Mutations in an antibody Fv against ycf53

The target was the uncharacterized protein ycf53 from Cyanidium caldarium.

Target sequence: MNRIRFISLILNLDSCDSNIQEYSRLAYVHDLNKLMDENFVSLLLIILKLAKNSKRLQPTYHNVYLFNLLKSYALSEIDGYVLGHFSRGFVNTLMHYKNAQYETLESLLSANNFFEANKFTQQILLELAGEQSKQRNWMYFTDVHSINHQSVSDLNHLWELYSQGNFGFSIQKRIWISVNKNWKKFWKKIGWINSNSKWLKYPGEFMWAVNAPPGHLPLFNQLRGVYVLEFIFDYYL

Starting Fv, numbered sequentially along each chain: VH: QVQLVQSGAEVKKPGASVKVSCETSGYTFTSYAISWVRQAPGHGLEWMGWISAYNGDTNYAQKLQGRVTMTTDTSTSTAYMELRSLRSDDTAVYYCARDEWFGEDAFDIWGQGTLVTVSS VL: DIQMTQSPSSVSASVGDRVTITCRASQGISSWLAWFQHKPGKAPKLLIYAASSLQSGVPSRFSGSGSGTDFTLTISSLQPEDFATYYCQQDNRYPLTFGQGTRLEIK

Here is the predicted structure of the unmutated complex.
């Protein structure tokens, strides 16, 4: 790894396959750490500022990961830059998400707090579905029709980006289609039921880390029926 | 208000069966599970299993597999637990409790308990 | 199966006392532990879930702590209505299992 390649990845100028990058994440961190010094960090900050101001920068699996790595260096220059230019979060800033709750969701996902990110996702969906769903604390099947299409897309985008393409409703939909929309095969494949087709114990038997089965998160309660999740797959993604 | 009201006490002989009912009110029955928990005299609480009121899915404690059947009747919002081939050590107070598969605060509401006595 | 061991098995205390009950799991359960209060002739009542989260309607004198294998329920200032048997319950994996109970008696 050299400094030119690093700049290309963070600016999304490299055509690297994101599925391959998921596989080599730890090796990636070791390679990148040996490139960092004060001069290179200062150069990256200037490049990111220019790219953001030109509106050419789009969030990707690579640059989300690399931006979090840059933040982890805990240098006062990086902290000042983050506060000045990415105060709402990297993805929120670049995509101009309007729902302020997505700032909190991004913060949880960027910290790898998938348990709290999952809980917060459920709250966002209930609020989007309307007052009755919020008061009830679960979504009745017709309430899903009230959800704004773009809000689901934005929520899914955050999950995809901060899981390196392992999580999100879109990943779940892809798997669901791959098993010919068979719900029991789908639940097994994403790790919601065990080999005996019994539901896992929430929260302790679920996996709250990026190494979980593809599509494992976010969770969606299937013991109230499949209609809401099916509707999201068919009409919002 | 949420309530779980159980059937009355029963006295059974070894080898018989018992079916305890748990009638629910004050919430949407089909949106939750019902867990069954028992307490033998002088002993602690023992989880027996749960049933989903939506689709009838069950998960039974391995110890009771083959002897227990849990069912629901959505028209009366009632859950049932049947325990077969009764032994004297099945003497216990049997509780139903509302369960949430997706909740951290499961067993938030309990029935009043049903004493089942197994004696010759 | 995960074995849950409570100590002490009984406590004699006076109104106003601070009481501590411990619970140990035979293997790691993260924070997935609940505490229940059980009075004779009554249904059990949920006090604490997820090791430290206070159930709605439960007085703030009750608190829970711990993670992994060692957990504690604390009653900061004992009230007359708190004399009961207390159970911990692991909420980590099936089958769900309870501690043997701790009986809190008036001194």
């Amino acid at each position: 790894m050299n400094r030119i390649r690093f700049i290309s990845l963070i600016l999304n100028l490299d055509s690297c396959d994101s599925n391959i990058q998921e596989y080599s994440r730890l090796a990636y961190v070791h390679d990148l750490n040996k490139l960092m010094d004060e001069n290179f960090v200062s150069l990256l900050l200037i490049i990111l500022k220019l790219a953001k101001n030109s509106k050419r920068l789009q969030p990707t699996y690579h640059n989300v990961y690399l931006f979090n790595l840059l933040k982890s260096y805990a240098l006062s220059e990086i902290d000042g830059y983050v506060l000045g230019h990415f105060s709402r979060g990297f993805v929120n800033t670049l995509m101009h998400y309007k729902n302020a709750q997505y700032e909190t969701l991004e913060s949880l996902l960027s910290a790898n707090n998938f348990f709290e990110a999952n809980k917060f996702t459920q709250q966002i969906l209930l609020e989007l579905a309307g007052e009755q769903s919020k008061q009830r604390n679960w979504m009745y099947f017709t309430d899903v029709h009230s959800i704004n299409h773009q809000s689901v897309s934005d929520l899914n985008h955050l999950w995809e980006l901060y899981s390196q393409g392992n999580f999100g409703f879109s990943i779940q939909k892809r798997i669901w289609i791959s098993v010919n929309k068979n719900w029991k095969k789908f639940w097994k494949k994403i790790g919601w039921i065990n080999s005996n087709s019994k539901w896992l114990k929430y929260p302790g038997e679920f996996m709250w880390a990026v190494n979980a089965p593809p599509g494992h998160l976010p969770l969606f309660n299937q013991l109230r029926g499949v209609y809401v999740l099916e509707f999201i797959f068919d009409y919002y993604l | 208000q949420v309530q779980l009201v159980q059937s009355g006490a029963e006295v059974k002989k070894p080898g018989a069966s018992v079916k305890v009912s748990c009638e629910t009110s004050g919430y949407t029955f089909t949106s939750y599970a019902i867990s069954w928990v028992r307490q033998a005299p002088g002993h602690g609480l023992e989880w027996m299993g749960w049933i989903s009121a939506y689709n009838g899915d069950t998960n039974y404690a391995q110890k009771l597999q083959g002897r227990v059947t849990m069912t629901t009747d959505t028209s009366t919002s009632t859950a049932y637990m049947e325990l077969r081939s009764l032994r004297s050590d099945d003497t216990a107070v049997y509780y139903c409790a509302r369960d949430e598969w997706f909740g951290e605060d499961a067993f938030d509401i309990w029935g009043q308990g049903t004493l089942v006595t197994v004696s010759s | 199966d995960i074995q849950m061991t409570q100590s002490p098995s009984s406590v004699s205390a006076s109104v106003g006392d601070r009481v501590t009950i411990t619970c140990r799991a035979s293997q790691g359960i993260s924070s997935w532990l609940a505490w229940f209060q059980h009075k004779p002739g009554k249904a059990p009542k949920l006090l604490i879930y997820a090791a430290s989260s206070l159930q709605s309607g439960v007085p703030s004198r009750f608190s829970g702590s711990g993670s992994g294998t060692d957990f504690t329920l604390t009653i900061s200032s004992l009230q007359p209505e708190d004399f009961a048997t207390y159970y911990c319950q692991q909420d980590n994996r099936y089958p769900l299992t309870f501690g043997q109970g701790t009986r809190l008696e008036i001194k």

All structures and binding effects described here came from computation, not measurement.

The first mutant paired the heavy-chain mutation H:W101M with the light-chain mutation L:Y94R, and its predicted effect was highly unfavorable for binding. H:W101, in CDR-H3, had rested against target residues W199, F206, N221 and L223 and hydrogen-bonded to the backbone of L200. H:M101 could offer neither the broad ring nor its NH. L:Y94, in CDR-L3, had lain along target K201, with a backbone hydrogen bond to E205, so an arginine there risked charge repulsion from the lysine. The mutant could not be placed reliably on the target, and either mutation could have been responsible. The starting design remained the incumbent.

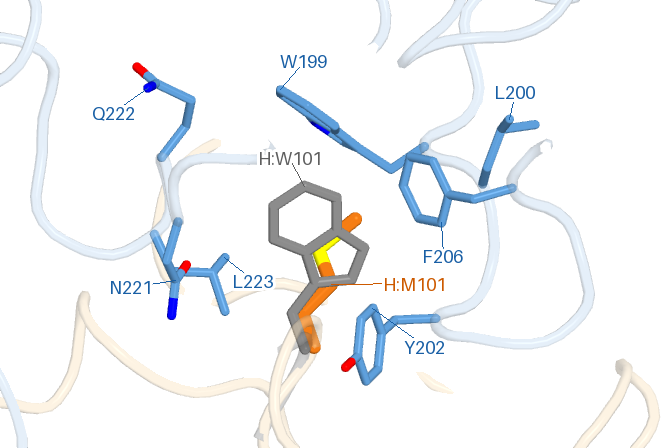
H:W101M, with the old side chain in gray, the new one in orange and target residues, including W199, F206 and L223, in blue. Here and below, any dashes link polar atoms that lie close in one sampled model; the text goes by what most predictions agree on, which may be fewer bonds.

In the predictions, H:A33G/H:N55F appeared to boost binding. H:N55, in CDR-H2, had only grazed target L223, whereas phenylalanine settled against both L223 and W187. Nearby, H:D57 gained packing against target W199. An aromatic ring probably suited this hydrophobic patch better than a small amide. Position H:33, in CDR-H1, made no lasting contact with either residue in place, though an indirect contribution could not be excluded. Both mutations were carried forward.

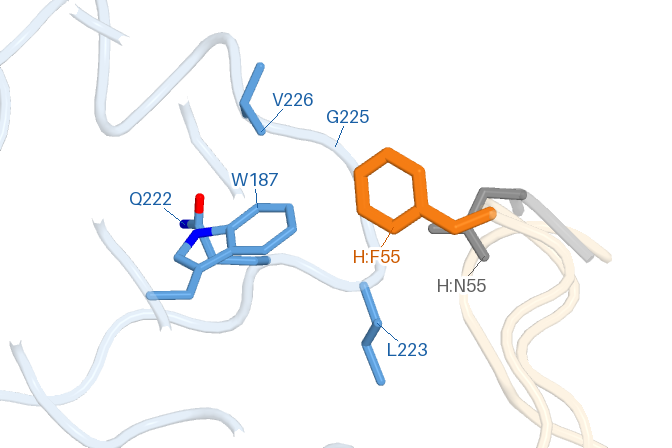
H:N55F beside target W187, L223 and V226.

The predicted outcome of H:F55N/L:S30R/L:S31N for engagement of the target was a loss. Restoring asparagine at H:55 gave up target W187 and left only a glancing contact with L223. In CDR-L1, L:R30 just reached target W208, and position L:31 stayed out of steady contact. The missing phenyl ring was the likeliest cause, although it was not tested alone. The incumbent stayed.

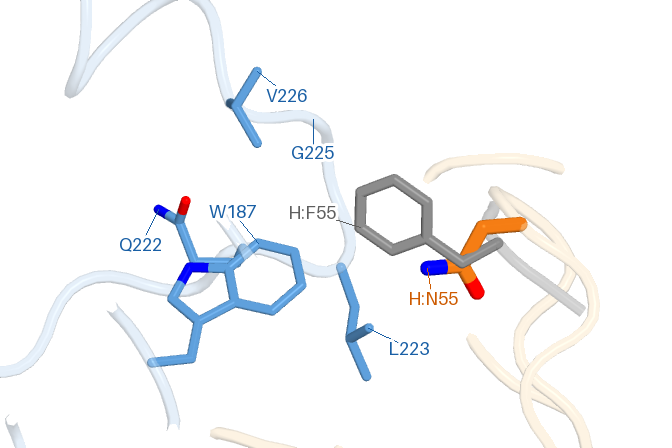
H:F55N with target W187, Q222 and L223.

For binding to the target, H:S35H/H:F55N was predicted to be very harmful. The ring that had covered target W187 and L223 was again removed, and this time no dependable bound arrangement emerged. H:S35, in CDR-H1, had made no steady target contact. Since the preceding mutant also carried H:F55N and suffered less, the bulkier histidine may have disturbed the packing beneath the binding loops. Neither mutation was kept.

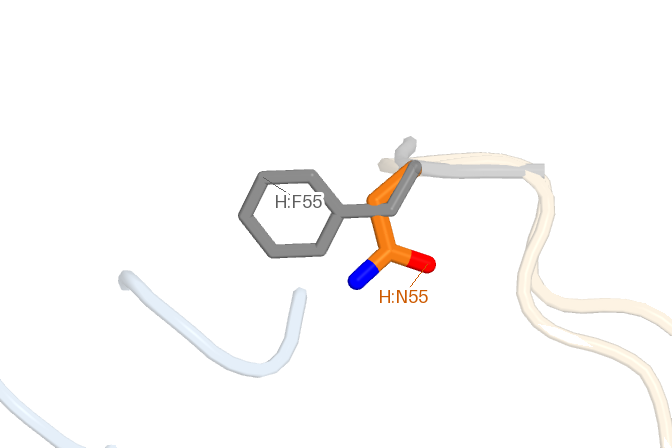
H:F55N, with the old binder overlaid on the new pose and no target residue near enough to draw.

The computed effect of H:F102I/H:G103S on binding, judged against the incumbent, was an improvement. In CDR-H3, H:F102 had touched target Q122, Y202, L219 and N221. Isoleucine kept Y202 and N221, let go of Q122 and L219, and reached F206. H:S103 only brushed target Y202, as glycine had, while L:N92 gained a hydrogen bond between its backbone and that of target G204. A smaller aliphatic side chain may have fitted better among the target's aromatic rings, or serine may have steadied the loop. The pair entered the incumbent together.

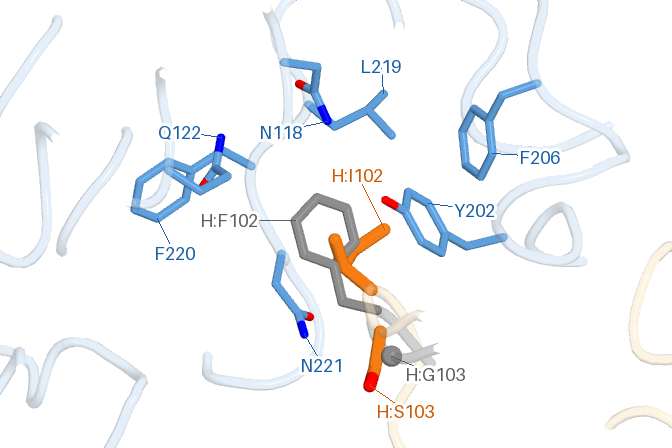
H:F102I/H:G103S among target Q122, Y202, F206, L219 and N221.

The H:I102L/H:I109Y mutant showed essentially unchanged predicted binding. Leucine retained the isoleucine's contacts and added target L219 and F220, and H:W101 gained a backbone hydrogen bond to target N221. Position H:109, at the base of CDR-H3, remained off the interface. The added contacts brought no evident benefit, and the incumbent was retained.

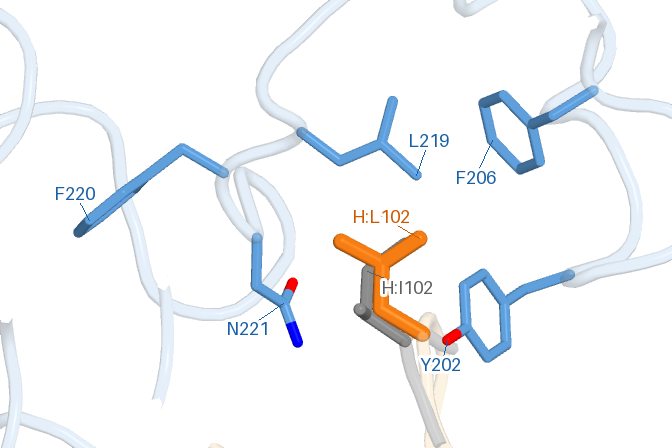
H:I102L with target Y202, F206, L219, F220 and N221.

Next came H:G33A/H:I102F/H:S103G, whose modelled effect was unfavorable for binding. The restored H:F102 returned to target Q122 and L219 at the expense of F206. The backbone bond from L:N92 to target G204 disappeared, as did the contact of H:S52 with target L223. Contacts at H:33 and H:103 were unchanged. This reversal supported the value of the H:I102 and H:S103 pair, without separating them from each other or from H:G33. The incumbent kept all three.

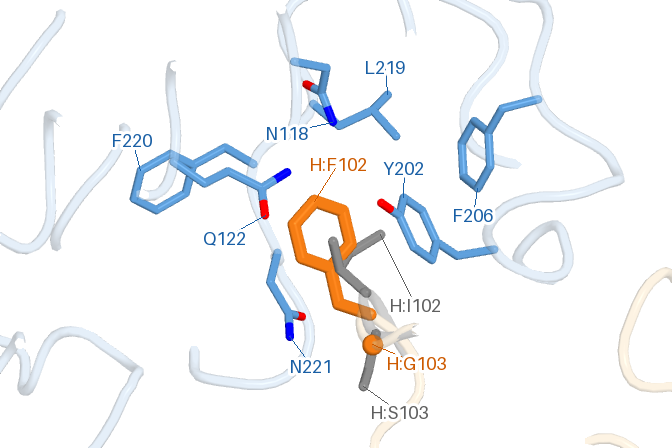
H:I102F/H:S103G near target Q122, Y202, F206 and L219.

By the computation, H:I109Y alone appeared to be neutral for binding. Neither side chain made steady contact with the target, which probably explained the tolerance. Elsewhere, H:I102 picked up target L219 and L:R93 picked up target G204, while H:W50 lost target W199. These shifts made no clear net difference, and the mutation was not adopted.

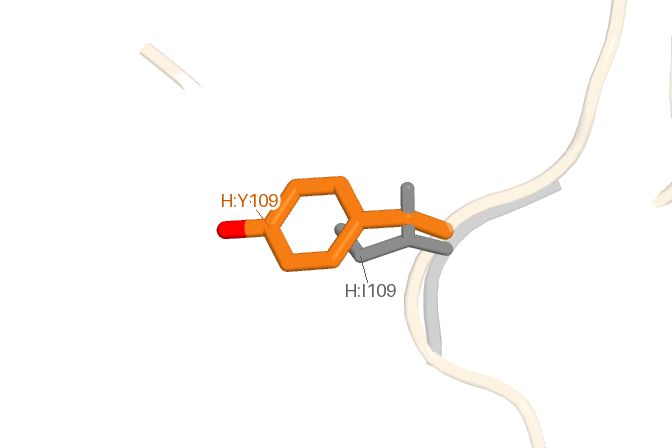
H:I109Y, with no target residue close enough to be shown.

For engagement of the target, the predicted outcome of H:I102L/H:D105N/H:A106D/L:D91Y was a slight improvement. Target K201 changed partners. It had formed a salt bridge and a backbone hydrogen bond with L:D91 in CDR-L3, and now formed a salt bridge with H:D106 in CDR-H3, while L:Y91 lay against it and target P203. The lysine thus kept a countercharge and gained an aromatic neighbor, a plausible source of the gain. H:L102 again added target L219 and F220, position H:105 stayed out of contact, and the backbone bond of L:N92 moved from target G204 to E205. No single mutation could be credited, and all four were carried forward.

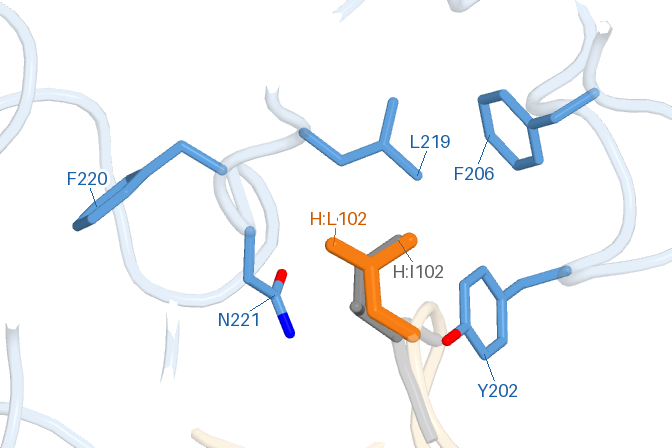
H:I102L amid target Y202, F206, L219, F220 and N221.

For predicted binding, H:S31Y/H:S103V was inconsequential. In CDR-H1, H:Y31 preserved the serine's contacts with target W138 and R224, including the backbone hydrogen bond to R224, and extended to M139. H:V103 skimmed target Y202, where serine had skimmed both K201 and Y202. H:W101 gained a backbone bond to target N221 and L:W32 reached target G204, but H:W50 lost target W199. The larger side chains seemed to be accommodated without reward, and the incumbent stood.

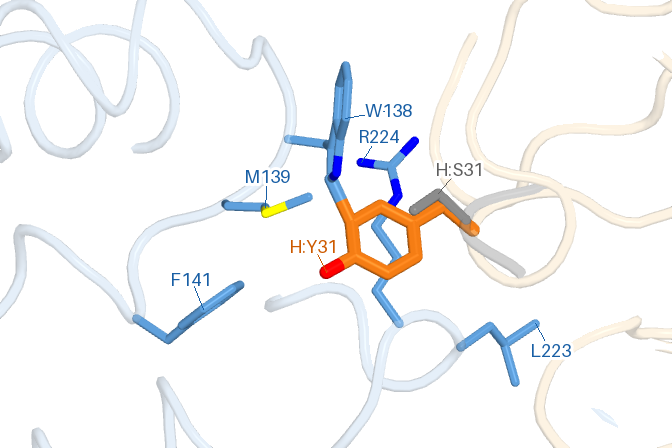
H:S31Y beside target W138, M139 and R224.

Judged against the incumbent, the computed effect of H:I109Y/L:A50S on binding was neutral. Neither H:109 nor L:50, in CDR-L2, held a steady target contact before or after, so the new hydroxyl groups apparently had nothing on the target to engage. Both mutations were left behind.

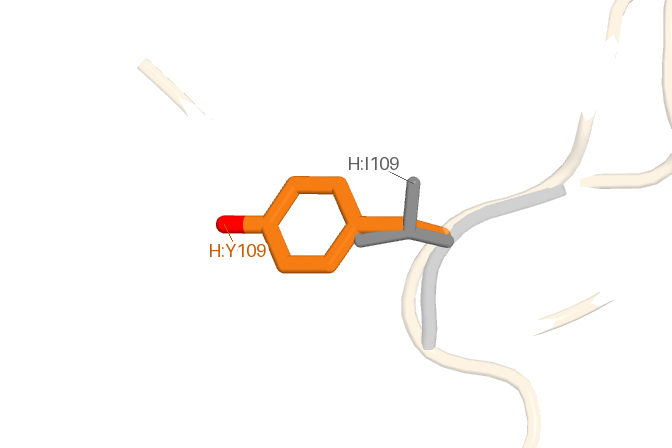
H:I109Y, without any target residue in drawing range.

The H:L102I/H:I109Y/L:A50S mutant showed about the same modelled binding as the incumbent, which was kept. H:I102 held target Y202, L219 and N221 but lacked the leucine's contacts with F206 and F220, and the other mutated positions remained clear of the target. H:W50 and H:F55 both lost target W199, and L:N92 lost its backbone bond to target E205. The contacts did not explain why these losses cost so little, but the result agreed with the earlier suggestion that leucine and isoleucine were nearly interchangeable at H:102.

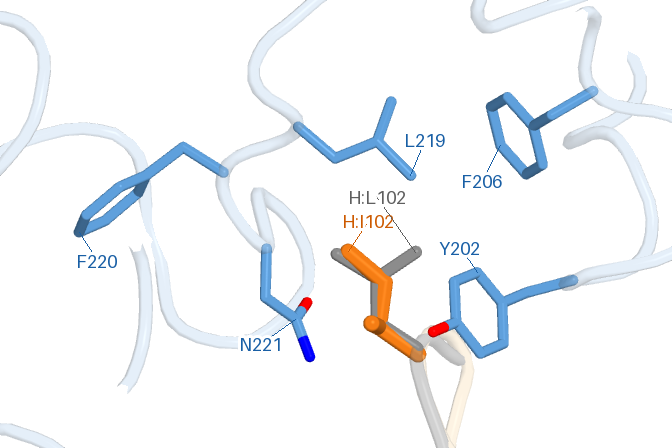
H:L102I with target Y202, F206, L219, F220 and N221.

The single mutation H:S31Q followed, with a predicted effect that was neutral for binding. Glutamine lay against target W138 and R224 and kept the backbone hydrogen bond to R224, as serine and tyrosine had, suggesting that side-chain identity mattered little here. H:F55 lost target W199 and H:L102 lost target F206, without apparent cost. The incumbent kept its serine.

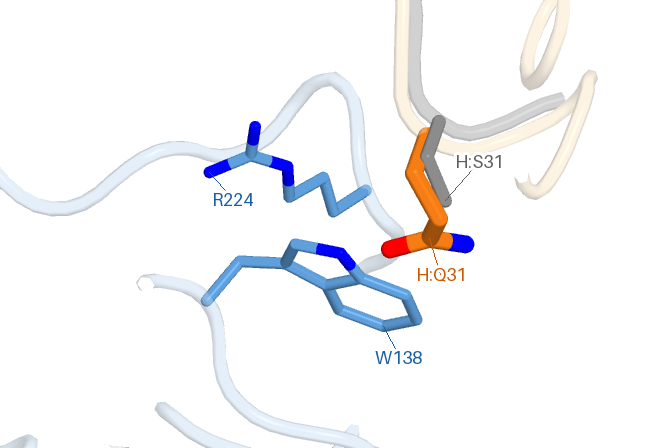
H:S31Q next to target W138 and R224.

In the modelling, H:I109Y/L:A50S/L:R93K appeared to be neutral for binding. In CDR-L3, L:K93 rested against target E205 as arginine had, preserving a long, positively charged side chain beside an acidic one. H:Y109 and L:S50 again made no steady contact. L:W32 gained target G204, H:F55 lost target W199, and the incumbent was unchanged.

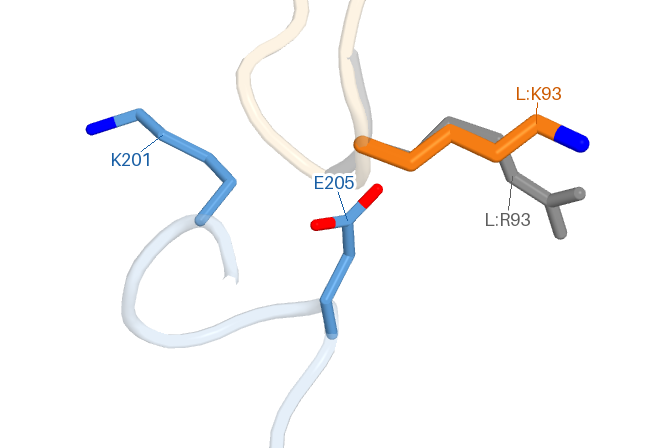
L:R93K near target K201 and E205.

The best design overall carried H:A33G/H:N55F/H:F102L/H:G103S/H:D105N/H:A106D/L:D91Y. Its predicted binding was far better than that of the starting Fv, and its interface was modelled with confidence.

Final sequence: VH: QVQLVQSGAEVKKPGASVKVSCETSGYTFTSYGISWVRQAPGHGLEWMGWISAYFGDTNYAQKLQGRVTMTTDTSTSTAYMELRSLRSDDTAVYYCARDEWLSENDFDIWGQGTLVTVSS VL: DIQMTQSPSSVSASVGDRVTITCRASQGISSWLAWFQHKPGKAPKLLIYAASSLQSGVPSRFSGSGSGTDFTLTISSLQPEDFATYYCQQYNRYPLTFGQGTRLEIK

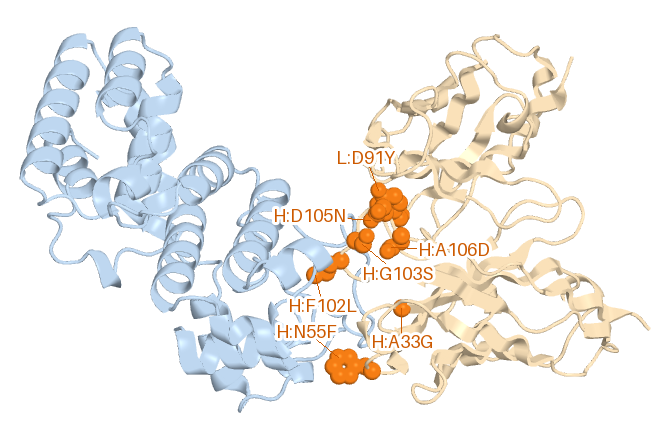
The whole final complex, with the target in pale blue, the binder in pale orange and the side chains that differ from the start as orange spheres.

The predictions favored aromatic cover for the target's hydrophobic surface around W187, W199, F206 and L223, supplied by H:W50, H:Y54, H:F55 and H:W101. Against target Y202 and N221, they favored leucine or isoleucine at H:102, accompanied by serine or valine at H:103, over the original phenylalanine and glycine. Target K201 was best served, by a slight margin, in designs with an acid at H:106 and tyrosines at L:91 and L:94. The salt bridges from H:E100 to target R224 and from H:E104 to target K119 also carried the modelled interface, as did L:W32 against target F115 and P203, though these binder residues were never varied.

The substitutions tried at H:31, H:109, L:50 and L:93 were tolerated but offered no predicted gain, and extra contacts alone were a poor guide to improvement. The predictions argued against returning H:55 to asparagine, placing histidine at H:35, or giving up the rings of H:W101 and L:Y94 together, with the caution that each of these warnings came from a mutant carrying more than one mutation.